Designing a minibinder against a lipocalin-like protein

A glutamate, charged among largely hydrophobic neighbours, marks the binding site on this target, a lipocalin-like domain-containing protein from Flavobacteriaceae. Nothing here has been tested at the bench: all structures and effects on binding come from a model.

Target: MKKLILFLIVGVLFSCSNSNEDVLQTGNIINPKFDVNKMIGAWVNQTVKVNGQVFDYEHREHCGIDVFAFYNREGNPYEYHENVYTDDNCASHGITLEWKVKENMLIFFFGENLVLTYEVISIDDTYFTVLTSDDYDNDGTIDTIEITAKREDPYGWFD

Starting binder: MEFVAAIRDDDGRLTFRFRDDDGTVHEVPVDDPDFDAALESMPDEEAAELLRALIRLRRRRIRR

That glutamate is the target's E82. The binder lays its second helix across the site and follows it with a short tail. Each design is built from, and compared with, the best so far, called the working design.

Problem: What do I55N and R58P do in the binder's second helix?

Solution: Predicted binding is reduced. I55 only grazed the target, while R58 formed a salt bridge with target E82 and rested against V84 and I95. The variant has no reliable pose. Proline may disrupt the helix, but the swaps cannot be judged separately.

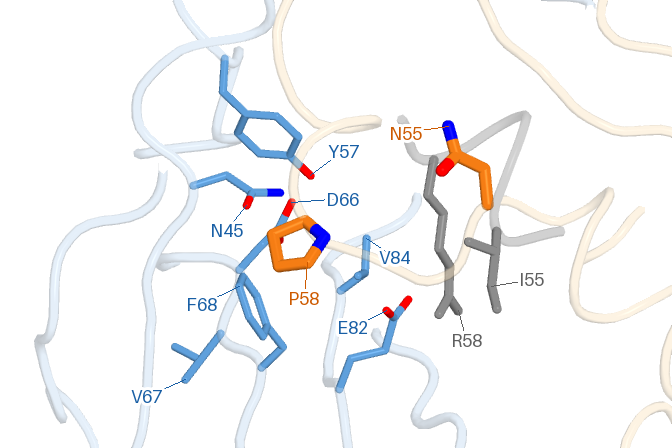
R58P and I55N laid onto the earlier pose near target D66, E82 and V84, with old side chains gray, new ones orange and target residues blue. Only one of the repeated predictions is pictured each time, with dashes for its possible hydrogen bonds; the discussion ignores those that don't recur across predictions.

Problem: How does V30K, in a loop, fare together with R52D, in the second helix?

Solution: The pair ranks lower. V30 touched target H93, and R52 hydrogen-bonded to the backbone of target L114 and V115. Aspartate is probably too short for that, but with no dependable pose, either swap could be responsible.

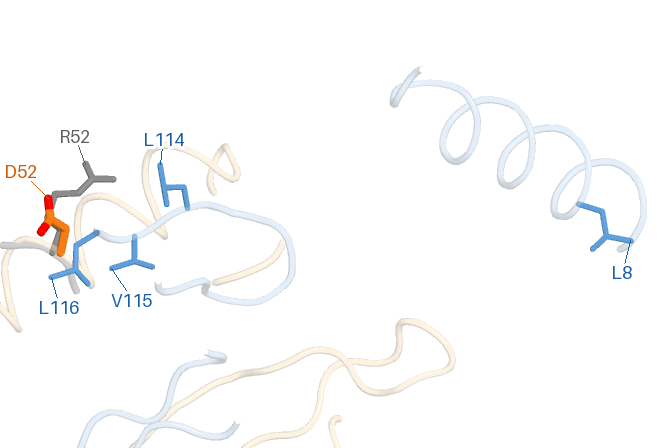
R52D beside target L114, V115 and L116.

Problem: What follows from A6E in the first strand and D44E in the second helix?

Solution: Computed binding goes up, and this becomes the working design. D44 touched only target F110. The longer E44 also reaches G111 and hydrogen-bonds to N113 and the E112 backbone. E6 has no steady contact here, though neither swap is tested alone.

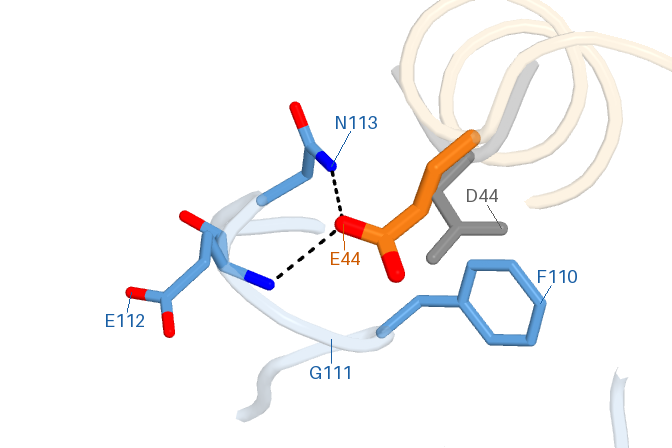
D44E beside target F110, G111, E112 and N113.

Problem: What does I62V do in the tail?

Solution: It scores below the working design. The smaller valine still meets target V48 and F55, but binder I55 loses target V115 and L116, and binder R58 loses its bond to the target H93 backbone. The local contacts do not explain the drop.

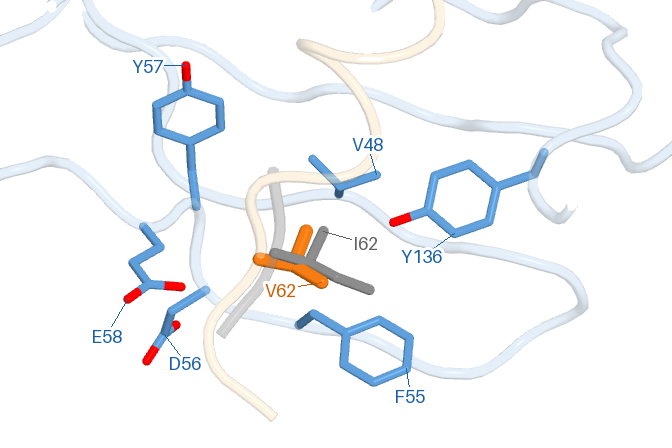
I62V near target V48, F55 and Y136.

Problem: How does the second helix respond to R58W?

Solution: Predicted binding is essentially unchanged, so arginine stays. Tryptophan gives up the salt bridge to target E82 and the hydrogen bonds to H93, but lies against both, along with V84 and I95. Its broad ring plausibly compensates.

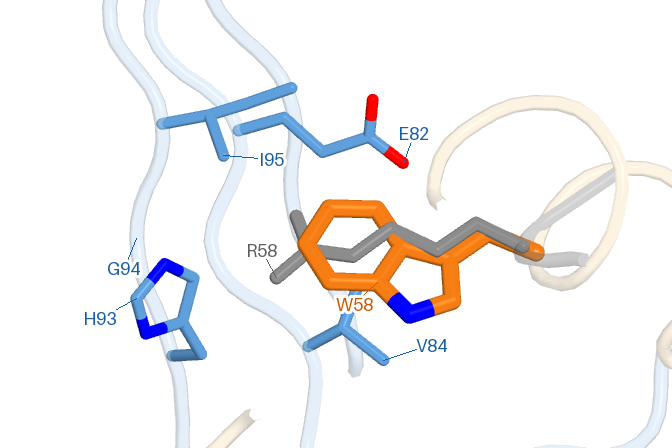
R58W among target E82, V84, H93 and I95.

Problem: What comes of the loop swap D32T?

Solution: The predicted effect is positive, and T32 joins the working design. D32 had no steady contact, and threonine only brushes target H93. Binder D31 and D36 now settle against that histidine as F35 leaves it, so the benefit may be indirect.

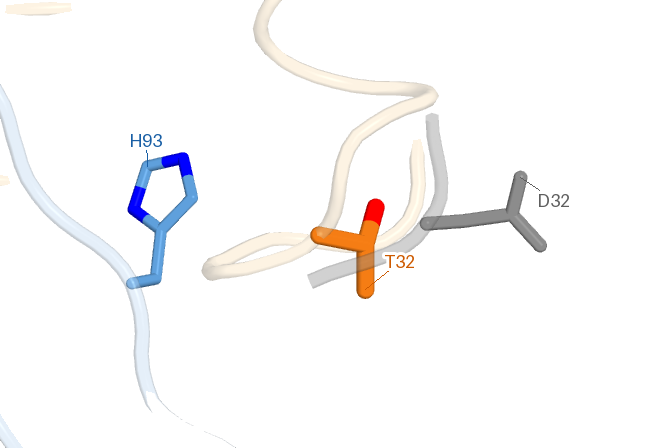
D32T near target H93.

Problem: What happens with I62P in the tail?

Solution: Computed binding goes down. Isoleucine's contacts with target V48 and F55 vanish, the pose shifts, and binder D31 and D36 leave target H93. Proline's rigid backbone may keep the tail from lying along the hydrophobic patch.

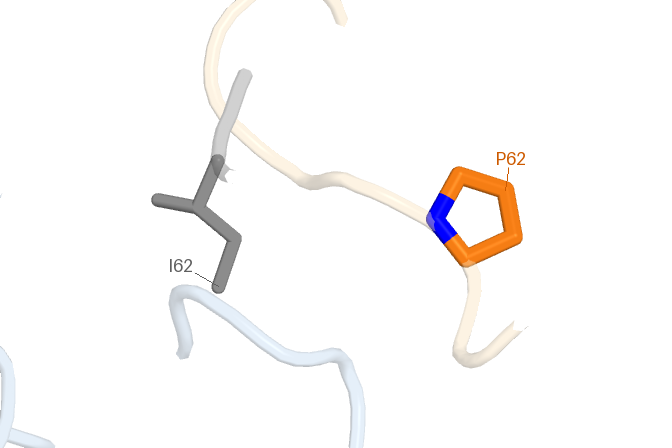
I62P, with the old binder laid onto the new pose and no target residue close enough to draw.

Problem: Where does I55M, in the second helix, rank?

Solution: It ranks about level and is not kept. Methionine exchanges isoleucine's contacts with target I95, V115 and L116 for E82 and L97. This spot seems to accept more than one hydrophobic shape.

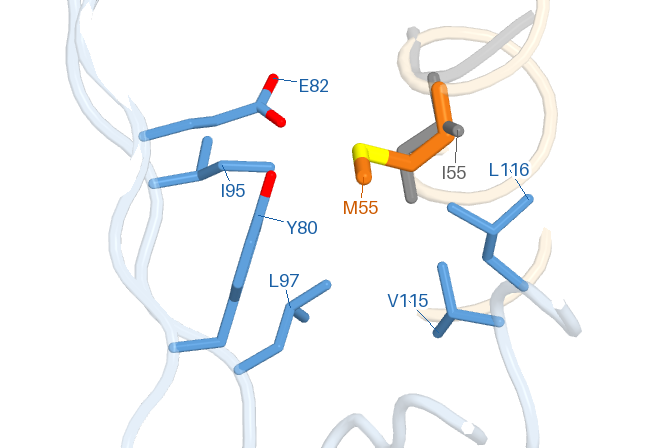
I55M among target E82, I95, L97, V115 and L116.

Problem: What is the effect of R58K in the second helix with R61I in the tail?

Solution: The predicted effect is negative. K58 still touches target V84 but lacks the salt bridge to E82. I61 touches only target T86, abandoning arginine's salt bridge to D66 and backbone bonds to E58 and Y85. The pose shifts, and either loss could contribute.

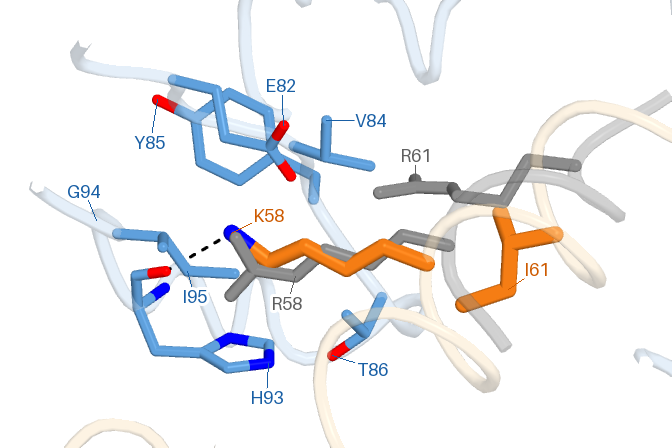
R58K and R61I near target E82, V84, Y85 and T86.

Problem: What does R58Q do by itself?

Solution: Predicted binding is reduced. Glutamine keeps target V84 but loses E82 and H93. It apparently offers neither arginine's charge and reach nor tryptophan's broad surface.

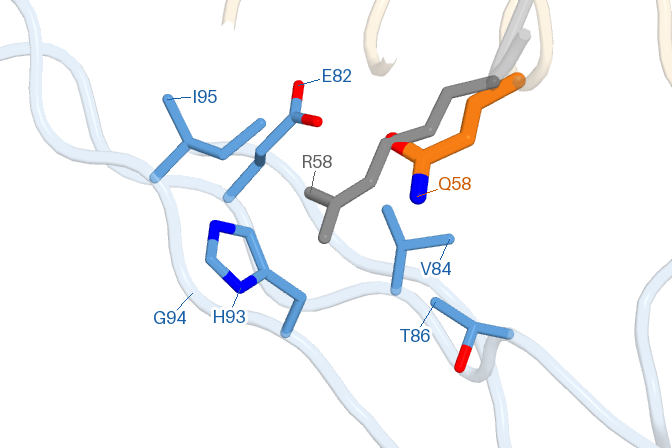
R58Q near target E82, V84 and H93.

Problem: How does R17V, in the second strand, compare?

Solution: Computed binding holds steady, and the swap is set aside. Neither residue has a lasting contact with the target.

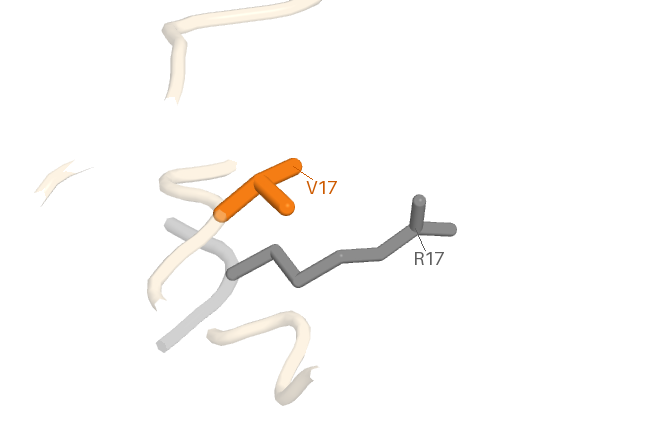
R17V, with no target residue close enough to draw.

Problem: What does the charge reversal R63D do in the tail?

Solution: The design scores about the same, so R63 remains. Aspartate loses the salt bridge to target E61 and the contact with E58, but keeps the backbone hydrogen bond to D56. That bond may matter more than the charge.

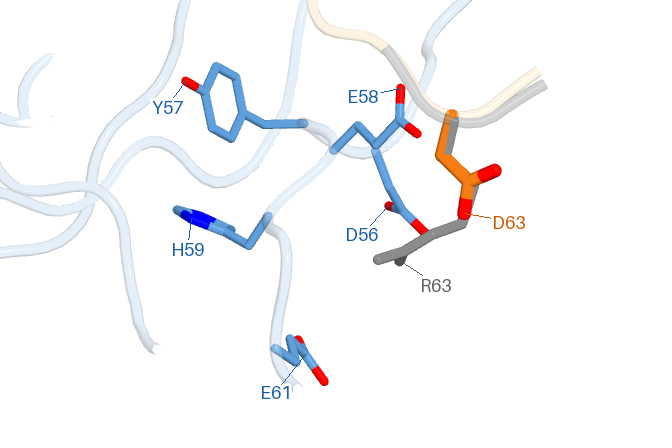
R63D near target D56, E58 and E61.

Problem: What about R61K, also in the tail?

Solution: Predicted binding is little changed, and R61 stays. Lysine preserves the salt bridge to target D66, the contact with Y57 and the bonds to the E58 and Y85 backbones. Either long, positive side chain seems to serve.

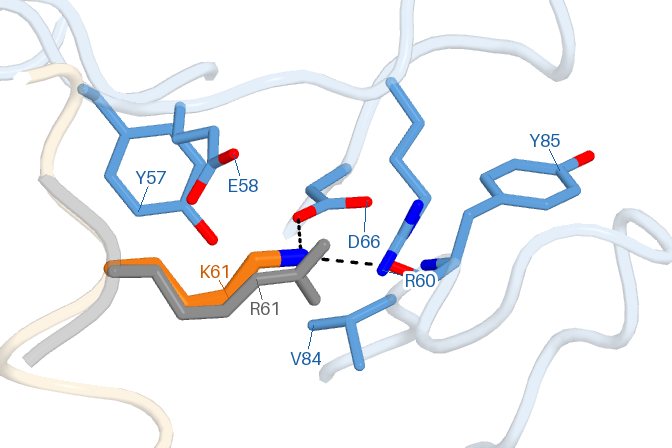
R61K among target Y57, E58, D66 and Y85.

Problem: How do the loop swap T32L and the tail swap R63L fare together?

Solution: They rank lower. L32 skims target S92, H93 and G94, while binder D31 loses target T86 and H93. L63 moves over to target V50, D137, D143 and I145, giving up the backbone bond to D56. Either rearrangement could be the cost.

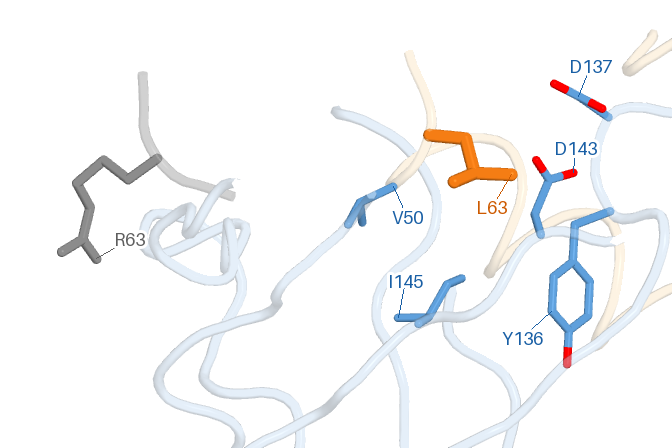
R63L near target V50, D137, D143 and I145, with the old binder laid onto the new pose.

Problem: What does I62V do now that the binder carries T32?

Solution: Predicted binding is improved, and V62 enters the working design. Valine keeps target V48 and F55 and adds D56, while binder D31 gains a hydrogen bond to target H93. The same swap ranked lower earlier, so its value may depend on context or reflect variability in the prediction.

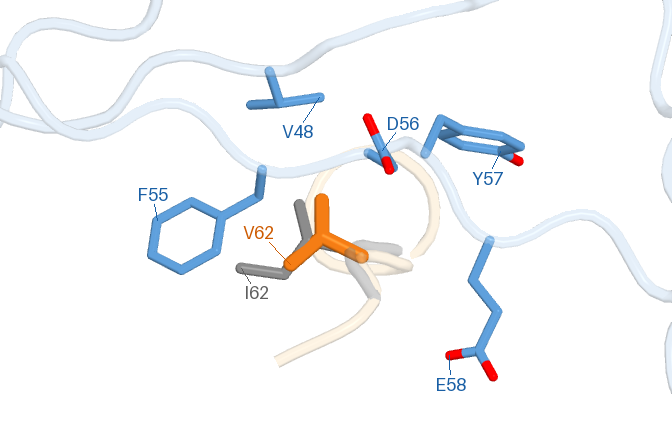
I62V near target V48, F55 and D56.

Problem: What results from L14V in the second strand?

Solution: It scores above the working design and replaces it. Neither residue touches the target steadily, and binder R59 loses a hydrogen bond to target Y118. The contacts do not account for the gain.

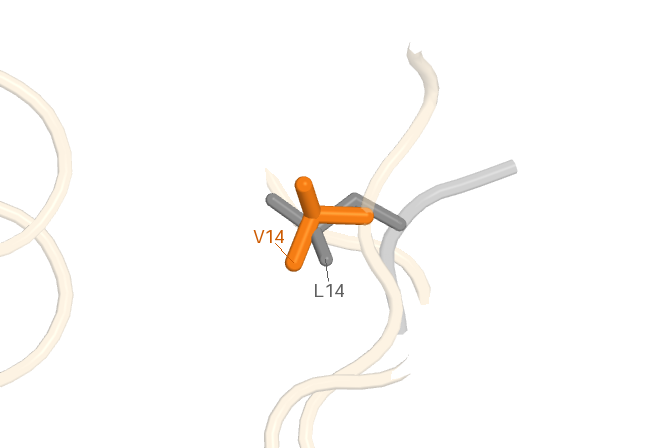
L14V, with no target residue close enough to draw.

Problem: What does the charge reversal E6K do in the first strand?

Solution: Computed binding goes down sharply. E6, by now hydrogen-bonded to target N138, gives way to a lysine that bonds to the target T86 backbone and sits near the like-charged target R60. The pose shifts and binder D31 loses target T86 and H93. Lysine may favor a poorer placement of the whole binder.

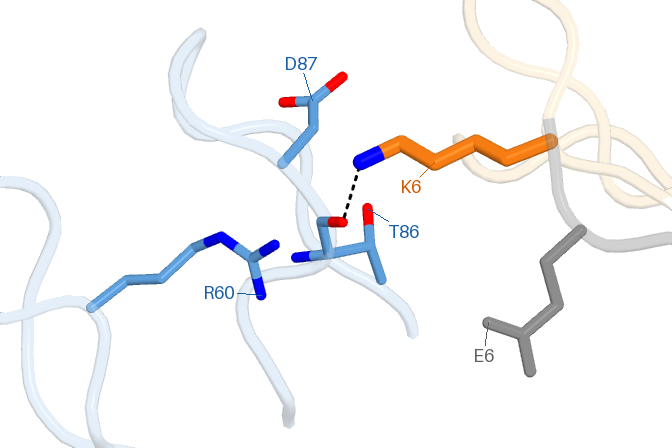
E6K near target R60, T86 and D87, with the old binder laid onto the new pose.

Problem: How does R52E, in the second helix, compare?

Solution: The predicted effect is neutral, and R52 is retained. Glutamate still rests on target V115 but loses the salt bridge to D134. Binder R60 takes up that partner, which may offset the loss.

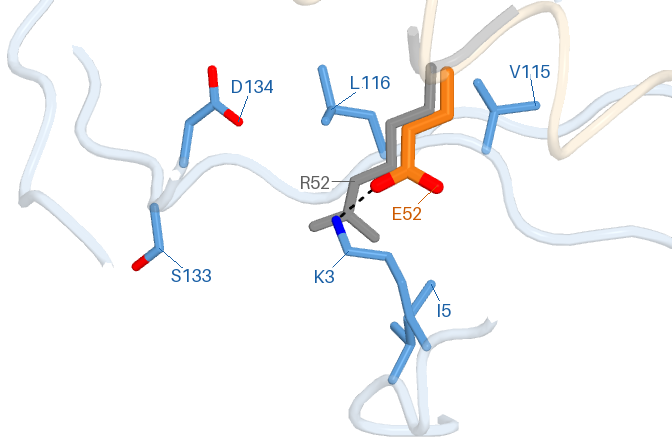
R52E near target V115, S133 and D134.

The best design carries A6E, L14V, D32T, D44E and I62V. It ranks far above the start, and its predicted interface is confident.

Final binder: MEFVAEIRDDDGRVTFRFRDDDGTVHEVPVDTPDFDAALESMPEEEAAELLRALIRLRRRRVRR

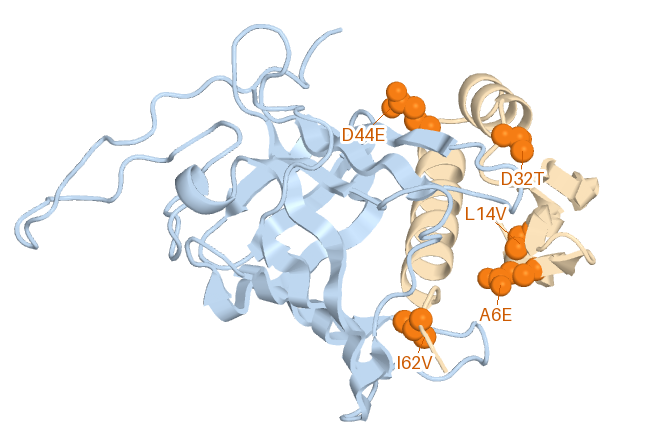
The final complex, with the target pale blue, the binder pale orange and side chains that differ from the start as orange spheres.

What does this target want? The predictions favor a helix with both hydrophobic and positive side chains. Binder A47, L51 and I55 cover target F110, I95 and L116, with methionine tolerated at 55. Binder R58 and R59 pair with target E82, and binder R56 with target D134, although R56 and R59 are never varied. Position 58 appears to need arginine's reach or tryptophan's bulk.

In the tail, the predictions favor arginine or lysine at 61 for target D66, valine or isoleucine at 62 for target V48 and F55, and a backbone bond from 63 to target D56. Elsewhere they favor glutamate at 6, facing target N138, and threonine at 32, with binder D31 and D36 against target H93. Positive charge looks dispensable at binder positions 17, 52 and 63. The clearest things to avoid are lysine at 6, glutamine at 58 and proline at 62.